The target is the flavodoxin-like domain of the bifunctional cytochrome P450/NADPH-P450 reductase from Fusarium oxysporum.

Target sequence: MAIFYGSNSGTCEALANRLASDAPSHGFSATTVGPLDQAKQNLPEDRPVVIVTASYEGQPPSNAAHFIKWMEDLDGNDMEKVSYAVFACGHHDWVETFHRIPKLVDSTLEKRGGTRLVPMGSADAATSDMFSDFEAWEDIVL

The binder is an antibody Fv that starts as: VH: QVQLQESGPGLVKPSQTLSLTCSFSGFPLDDTDIGVGWIRQPSGKGLEWLAYIFIYDSKMYNPSLKSRLTISKDTSKNQVSLKITSVTAADTAVYFCARPEGSTTDYWGQGTLVTVSS VL: DIQMTQSTSSLSASVGDRVTITCRASQRILNNLAWYQQKPGKAVKLLIYYANNLQSGVPSRFSGSGSGTDYTLTISSLQQEDFATYFCQQNFNDVFTFGQGTKLEIK

Backbone model:
């Protein structure tokens, strides 16, 4: 399992690290964690990809900006060998841009031939217990 | 040596726009984990985060104040600016420029007092 | 939203005392908690990050502990320069929220 996070302040990083900590007890070996920009042109095809990311004013986190730019330039079935799941962190108060970047990642990977392992998980930090929303989604992905 | 220095108007009338500038030195704004922004403290009260700005113009606002806040940067001048619209007496506080790194804020300016009074 | 509560607003102690300051979050924050020291006329100083990691240049008499919703700052042997106000802060929900502060005063 390869886990990538997009985060300015460490929220999605903390969730990504929690997922990595939980993965071995569910039979996942060689779990890795890194910033989403490290996956630019380098999404693994030999293991599940998990992306934990957010939007800030409808824009990418600072450590995901290059990855998002790269994804927008993909064509055809470039992602046909990628199996993925996305979790979205965010705040409800951004209605027009709510989870724009996680949604973009999730839909673009599918459009480019990727295999969605589970529906996109999401949390609303303004109205819900974000960690409980994450735990429910984590139980499905693992 | 990391330095953060606030500049502000001192006194602002109610309903006006408060403008603050932070001049920073000793680090470039070129790491994805490092930002610059603003925290305030009303007299004898706690700290309230306002906004941070990061590389590639990535911005974070306190949601309770977002409709009144605008943060921007000028990297050629090493400056970050904050505007707060429609100020009231509740906006009277010491305003700190601060540098977030990941989940923490590791450097703070000395603060500048802004008073909202007629 | 996540509220941070420091139930003690003021604490009196003597040089050499062991001091404990507590902070409670309204929900789990996965150790996304920092401790800061504020003194009049000086810049605010980061002491502890990610609940229990000591910031570079901070004396080893400072330590952080806790998990879930309950977190603690401990000063093992209080020094004259440690009289200050101490704040906790969380950012787990992408909002930076501070506790109200605990003022540590000389007895």
């Amino acid at each position: 399992m390869a886990i990538f996070y997009g985060s300015n302040s460490g929220t999605c990083e903390a969730l990504a690290n929690r997922l990595a900590s939980d993965a071995p007890s569910h039979g996942f070996s060689a779990t890795t964690v890194g910033p989403l920009d490290q996956a630019k042109q380098n999404l693994p095809e030999d293991r599940p990809v998990v992306i934990v990311t957010a939007s800030y004013e409808g824009q990418p986190p600072s450590n995901a900006a290059h990855f998002i730019k790269w994804m927008e330039d993909l064509d055809g079935n470039d992602m046909e060998k990628v199996s993925y799941a996305v979790f979205a962190c965010g705040h409800h108060d951004w209605v027009e841009t709510f989870h724009r970047i996680p949604k973009l990642v999730d839909s673009t990977l599918e459009k480019r031939g990727g295999t969605r392992l589970v529906p996109m998980g999401s949390a609303d930090a303004a109205t819900s217990d974000m960690f409980s929303d994450f735990e429910a989604w984590e139980d499905i992905v693992l | 040596q990391v330095q953060l220095q606030e500049s502000g108007p001192g006194l602002v009338k109610p309903s006006q726009t408060l403008s603050l500038t932070c001049s920073f030195s000793g680090f470039p704004l070129d790491d994805t984990d490092i930002g610059v922004g603003w925290i305030r403290q009303p007299s004898g009260k706690g700290l309230e985060w306002l906004a941070y700005i990061f590389i590639y113009d990535s911005k974070m606002y306190n949601p309770s104040l977002k409709s009144r806040l605008t943060i921007s940067k000028d990297t050629s001048k090493n400056q970050v600016s904050l505007k707060i619209t429609s100020v009231t007496a509740a906006d009277t506080a010491v305003y700190f420029c601060a540098r977030p790194e990941g989940s923490t804020t590791d450097y703070w300016g000395q603060g500048t007092l802004v008073t909202v009074s007629s | 939203d996540i509220q941070m509560t420091q139930s003690t607003s003021s604490l009196s102690a003597s040089v050499g005392d062991r001091v404990t300051i507590t902070c409670r979050a309204s929900q789990r924050i996965l150790n996304n908690l920092a401790w800061y020291q504020q003194k009049p006329g000086k810049a605010v100083k980061l002491l502890i990050y990610y609940a229990n990691n000591l910031q570079s240049g901070v004396p080893s008499r400072f330590s952080g502990s806790g998990s879930g919703t309950d977190y603690t700052l401990t000063i093992s042997s209080l020094q004259q320069e440690d009289f200050a106000t101490y704040f906790c802060q969380q950012n787990f929900n992408d909002v930076f929220t501070f506790g109200q502060g605990t003022k540590l005063e000389i007895k």

The site centers on the target's Asn8–Gly10 loop and the helix beginning at Thr11, flanked by Tyr56–His66, Gly90–Trp94 and Ser128–Glu135. Numbering is sequential along each chain, not by an antibody scheme. All structures and effects on binding here are computed, not measured.

## Candidate 1: heavy-chain F54Y

This mutation adds a hydroxyl to CDR-H2 Phe54, which rests against target Asn8. Predicted affinity is about the same, so the starting design stays. Tyrosine keeps that contact, suggesting that the ring does the work.

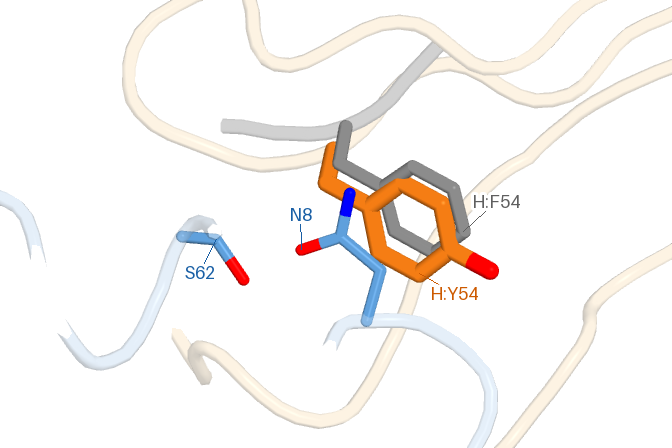
Heavy-chain F54Y, with the old side chain gray, the new one orange, and target Asn8 and Ser62 blue. Dashes in these pictures mark polar contacts in a single prediction; the discussion ignores those that don't recur across predictions.

## Candidate 2: heavy-chain I55K

Lysine replaces CDR-H2 Ile55, which only grazes target Ser62. The result is lower predicted affinity. Lysine makes the same faint contact, so its interactions don't explain the drop; perhaps the branched isoleucine helps shape the loop.

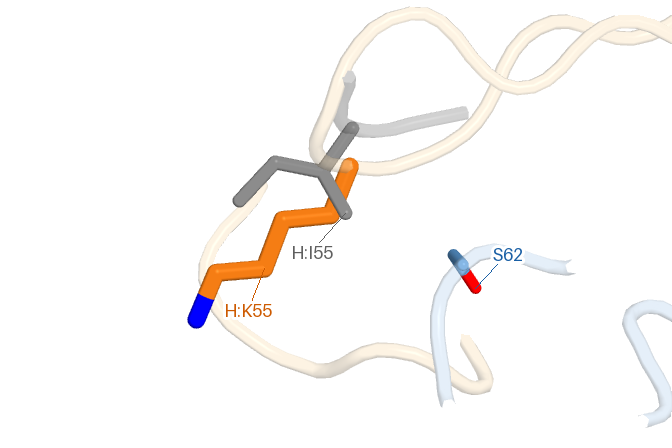
Heavy-chain I55K beside target Ser62.

## Candidate 3: light-chain N32Y

CDR-L1 Asn32, in light contact with target Gly10 and Ala14, becomes tyrosine. Predicted affinity hardly moves. The tyrosine lies against target Gly10 and Glu13 and hydrogen-bonds to the latter, but the binder shifts and heavy-chain Thr32 loses target Ser62 and Asn63. The gains and losses may cancel.

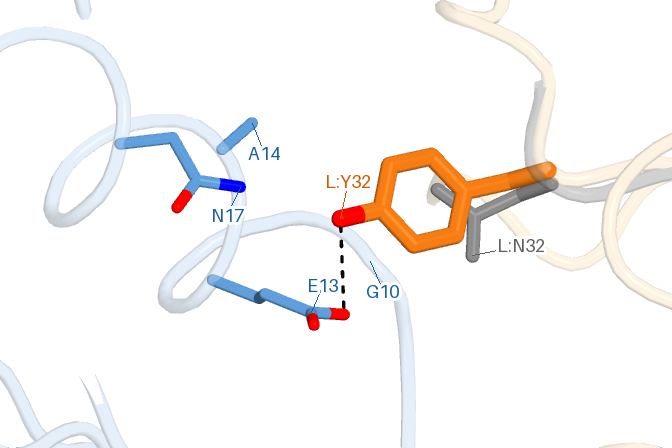
Light-chain N32Y near target Gly10, Glu13 and Ala14, with the old binder overlaid on the new pose.

## Candidate 4: heavy-chain M60Y

CDR-H2 Met60 nestles among target Asn8, Ser9 and Tyr56. With tyrosine there, predicted affinity is far lower, and no reliable binding arrangement emerges. A rigid ring probably cannot fit where the flexible methionine does.

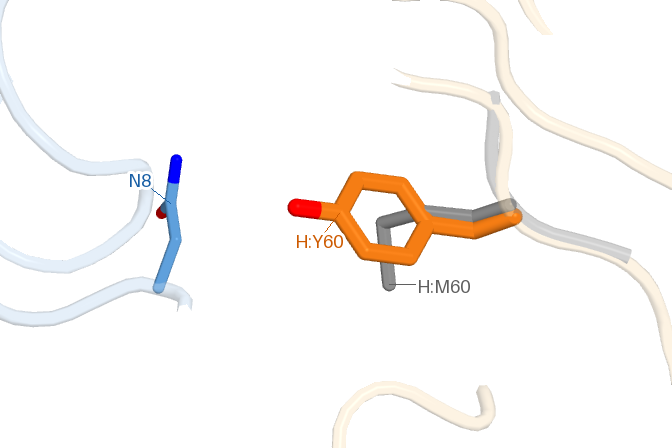
Heavy-chain M60Y near target Asn8, with the old binder overlaid on the new pose.

## Candidate 5: light-chain R28M

CDR-L1 Arg28 leans on target Phe131, hydrogen-bonds to Ser132 and forms a salt bridge with Glu135. Swapping it for methionine leaves predicted affinity essentially unchanged. Only the Phe131 contact survives, so the polar links seem dispensable, perhaps because water competes for them.

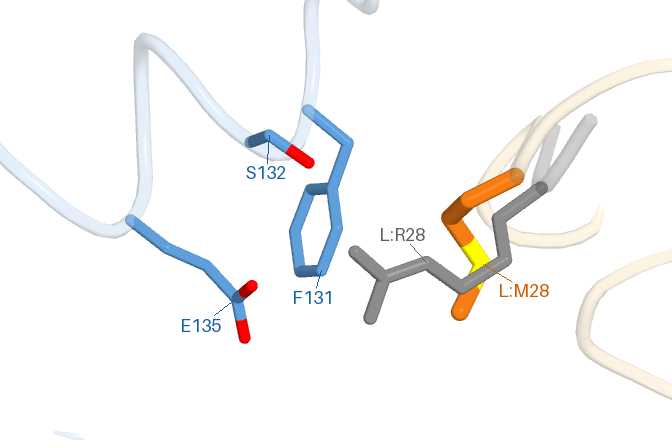
Light-chain R28M with target Phe131, Ser132 and Glu135.

## Candidate 6: light-chain N93G

This mutation removes the side chain of CDR-L3 Asn93, which brushes target Thr11, His91, Ala125 and Met130. Predicted affinity comes out much lower, and the binder's placement is uncertain. Such faint contacts don't account for that; glycine may loosen the loop in this background.

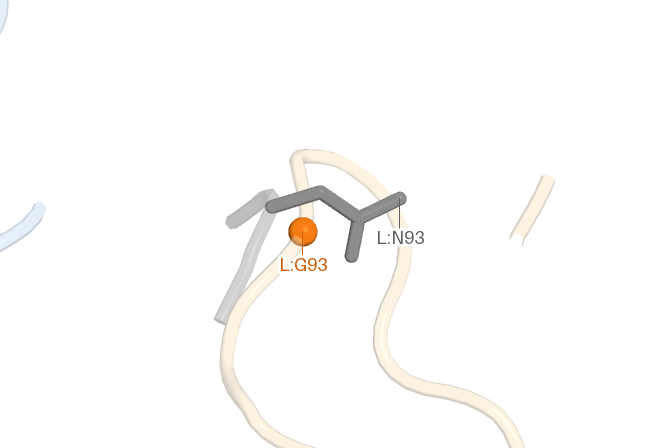
Light-chain N93G, with the old binder overlaid on the new pose and no target residue close enough to draw.

## Candidate 7: heavy-chain P100K and S103V

In CDR-H3, Pro100 has no consistent target contact, while Ser103 shares a backbone hydrogen bond with target Ser9. The pair of mutations gives similar predicted affinity. Both new residues merely skim the target's Asn8–Gly10 loop and the bond disappears, though new contacts elsewhere, with target His92 and Ser128, may compensate.

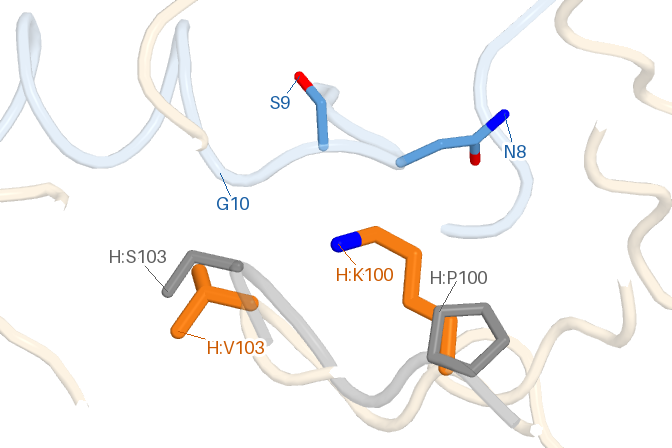
Heavy-chain S103V and P100K with target Asn8, Ser9 and Gly10.

## Candidate 8: heavy-chain M60H

Histidine replaces the CDR-H2 methionine that touches target Asn8, Ser9 and Tyr56. Predicted affinity is far lower, with no trustworthy structure to inspect. As with tyrosine, a flat ring bearing polar atoms appears a poor substitute for a pliable, nonpolar chain.

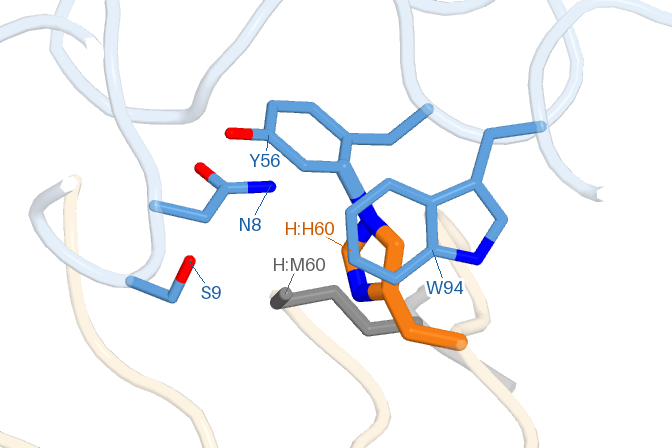
Heavy-chain M60H among target Asn8, Ser9, Tyr56 and Trp94.

## Candidate 9: light-chain R28Y and L30W

Two CDR-L1 residues turn aromatic: Arg28, which engages target Phe131, Ser132 and Glu135, and Leu30, which sits against target Ala14 and Phe131. This candidate has lower predicted affinity. The tyrosine finds no steady partner, and the tryptophan keeps Phe131 but trades Ala14 for target Arg18. Lost packing or excess bulk could be responsible; neither mutation is tested alone.

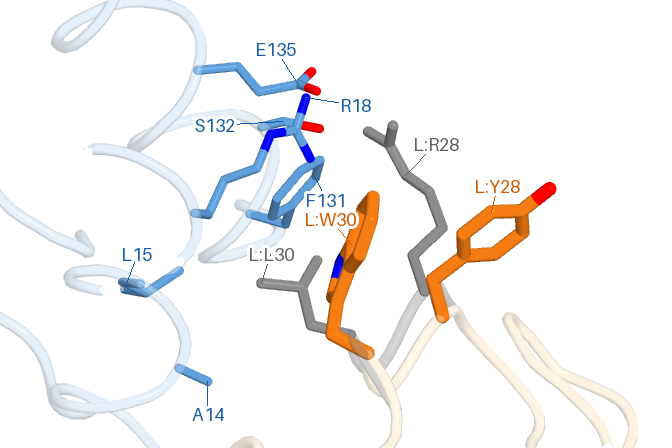
Light-chain L30W and R28Y with target Ala14, Arg18, Phe131 and Glu135.

## Candidate 10: heavy-chain F54S

Serine takes the place of the CDR-H2 ring covering target Asn8. Predicted affinity ends up much lower, and the complex cannot be modelled with confidence. Since tyrosine is tolerated, the likely problem is losing the ring's broad surface.

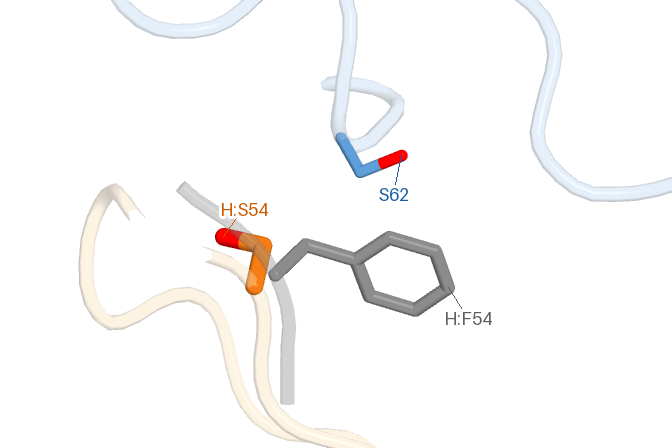
Heavy-chain F54S near target Ser62, with the old binder overlaid on the new pose.

## Candidate 11: heavy-chain S58I

CDR-H2 Ser58 hydrogen-bonds to target Asn8 and the backbone of target Pro60. Isoleucine makes predicted affinity far lower and leaves the binding geometry in doubt. Its side chain cannot form either bond and probably crowds this polar spot.

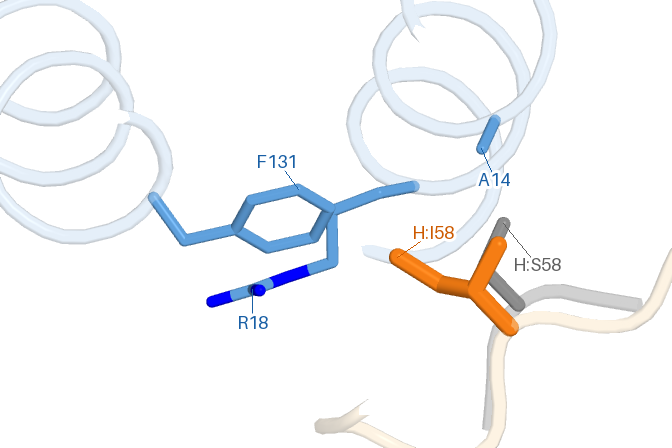
Heavy-chain S58I near target Ala14, Arg18 and Phe131, with the old binder overlaid on the new pose.

## Candidate 12: heavy-chain T32P and light-chain N91A

Heavy-chain Thr32, in CDR-H1, touches target Ser62 and Asn63, and its backbone hydrogen-bonds to Ser62. Light-chain Asn91, in CDR-L3, bonds to the target's Ser9 backbone through its side chain and to Thr11 through its backbone. Predicted affinity is slightly higher, and both mutations carry forward in the best design so far.

Proline retains threonine's contacts, while alanine keeps only the Thr11 bond. No new contact explains the gain. Proline may stiffen its loop, but the two effects cannot be separated.

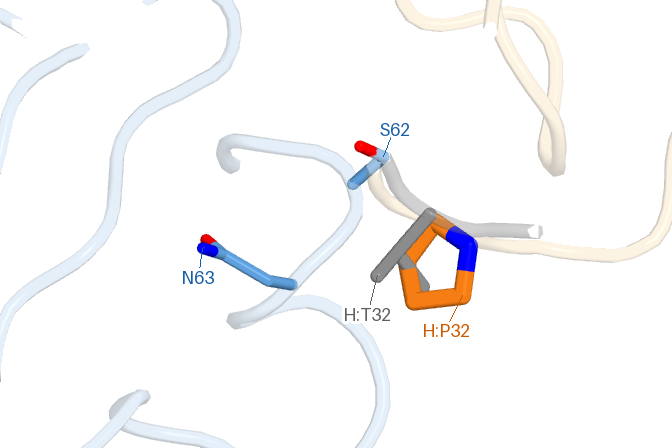
Heavy-chain T32P with target Ser62 and Asn63.

## Candidate 13: heavy-chain Y56F and M60L

Heavy-chain Tyr56 lies on target Ala65 and His66, hydrogen-bonding to the latter, and heavy-chain Met60 meets target Asn8, Ser9 and Tyr56. With both mutated, predicted affinity roughly matches the best design so far, which stays. Phenylalanine loses the bond but adds target Ser62, and leucine holds only target Tyr56. An aliphatic chain seems acceptable at position 60, at least in this pairing.

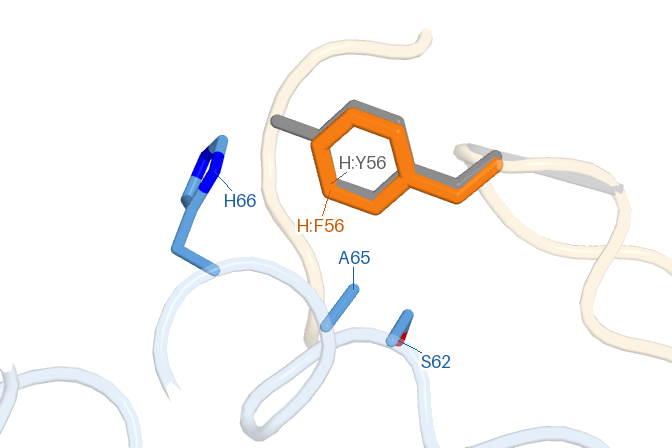
Heavy-chain Y56F with target Ser62, Ala65 and His66.

## Candidate 14: heavy-chain F54Q

Glutamine replaces the CDR-H2 phenylalanine next to target Asn8. Far lower predicted affinity follows, without a dependable pose. Together with the serine and tyrosine results, this suggests that the position needs an aromatic face, which a longer polar chain cannot supply.

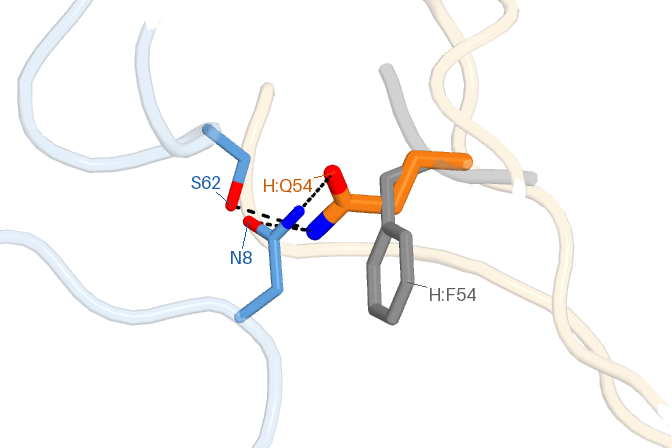
Heavy-chain F54Q with target Asn8 and Ser62.

## Candidate 15: light-chain D94F

CDR-L3 Asp94 hydrogen-bonds to target Ser9 and Thr11 and rests on target Tyr56. With phenylalanine, predicted affinity is much lower and the docking is unreliable. The target's hydroxyls probably need a compact acceptor here, and a bulky hydrocarbon ring offers none.

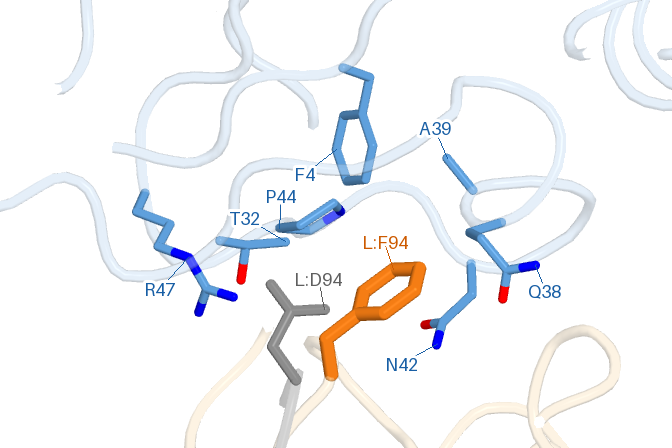
Light-chain D94F near target Phe4, Gln38 and Asn42, with the old binder overlaid on the new pose.

## Candidate 16: heavy-chain G102L

CDR-H3 Gly102, just within reach of target Asn8, Ser9 and Gly10, becomes leucine. Predicted affinity is higher, making this the best design so far. Leucine presses against target Ser9, while heavy-chain Met60 and light-chain Phe96 lose that contact. It plausibly fills empty space, though new light-chain contacts with target Ala125, Ala126 and Met130 may also contribute.

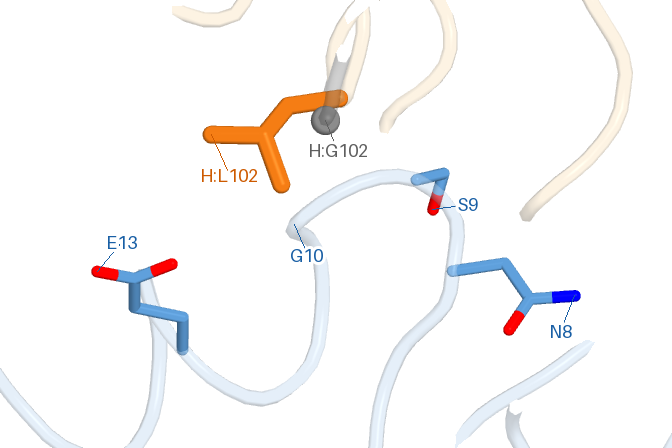
Heavy-chain G102L with target Asn8, Ser9, Gly10 and Glu13.

## Candidate 17: light-chain N32L

Leucine replaces CDR-L1 Asn32, which now only grazes target Thr11. This gives higher predicted affinity, and the mutation is kept. The leucine settles on target Ala14, while light-chain Leu30 gains target Leu15 and heavy-chain Leu102 reaches target Gly10. A medium-sized nonpolar group may suit this helix face better than tyrosine, although that was tested in an earlier background.

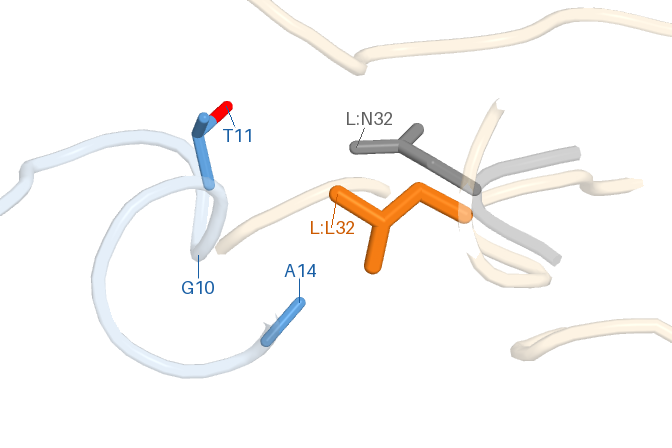
Light-chain N32L with target Gly10, Thr11 and Ala14.

## Candidate 18: heavy-chain L102G and light-chain N93G

Heavy-chain Leu102 covers target Gly10. Light-chain Asn93 now lies against target His91 and Met130, hydrogen-bonding to His91 and, through its backbone, to target Thr11. With glycine at both positions, predicted affinity is slightly lower, so neither mutation is kept.

Heavy-chain Gly102 makes only faint contacts, and light-chain Gly93 retains just the backbone bond. The penalty is much milder than for N93G in candidate 6, perhaps because the mutations adopted since then steady the interface.

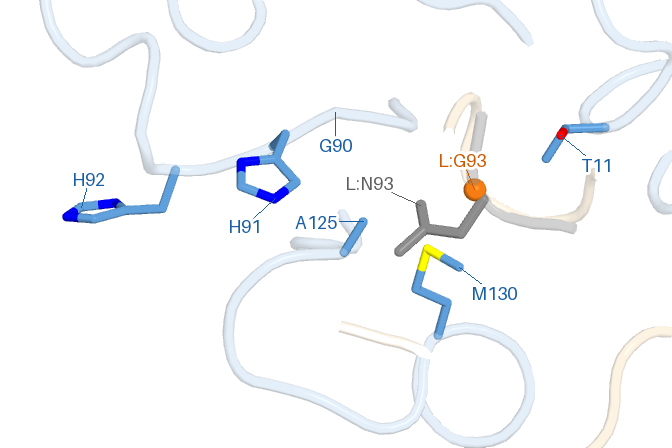
Light-chain N93G with target Thr11, His91 and Met130.

## What the predictions favor

Candidate 17 is the best overall, with far higher predicted affinity than the start. It carries heavy-chain T32P and G102L plus light-chain N32L and N91A.

Its sequence: VH: QVQLQESGPGLVKPSQTLSLTCSFSGFPLDDPDIGVGWIRQPSGKGLEWLAYIFIYDSKMYNPSLKSRLTISKDTSKNQVSLKITSVTAADTAVYFCARPELSTTDYWGQGTLVTVSS VL: DIQMTQSTSSLSASVGDRVTITCRASQRILNLLAWYQQKPGKAVKLLIYYANNLQSGVPSRFSGSGSGTDYTLTISSLQQEDFATYFCQQAFNDVFTFGQGTKLEIK

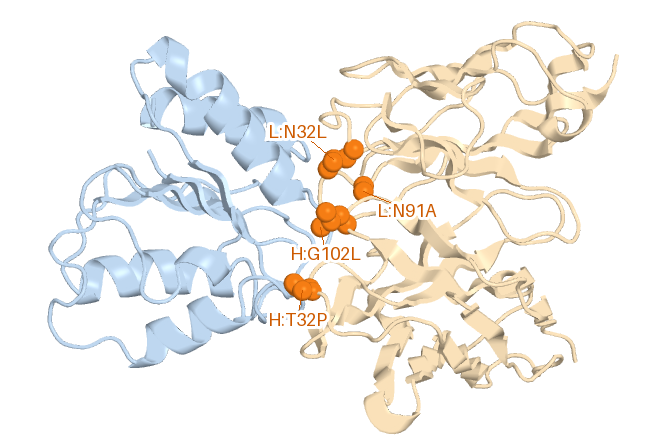
The final complex, with the target pale blue, the binder pale orange and side chains that differ from the start as orange spheres.

Around target Asn8, the predictions favor an aromatic ring at heavy-chain 54, a small hydrogen-bonding residue at 58 and a nonpolar chain without a ring at 60. Facing target Ser9 and Thr11, they favor aspartate at light-chain 94, with asparagine beside it at 93. They also reward leucine where contact is otherwise faint: heavy-chain 102 over target Ser9 and Gly10, and light-chain 32 on target Ala14. That packing adjoins light-chain Leu30 and Phe92, which cover target Leu15 and Phe131.

The salt bridge from light-chain Arg28 and the hydroxyl of heavy-chain Tyr56 appear optional. In the heavy chain, the predictions argue against removing the ring at 54 or placing lysine at 55, isoleucine at 58 or a ring at 60. In the light chain, they disfavor glycine at 93, phenylalanine at 94 and paired large aromatics at 28 and 30.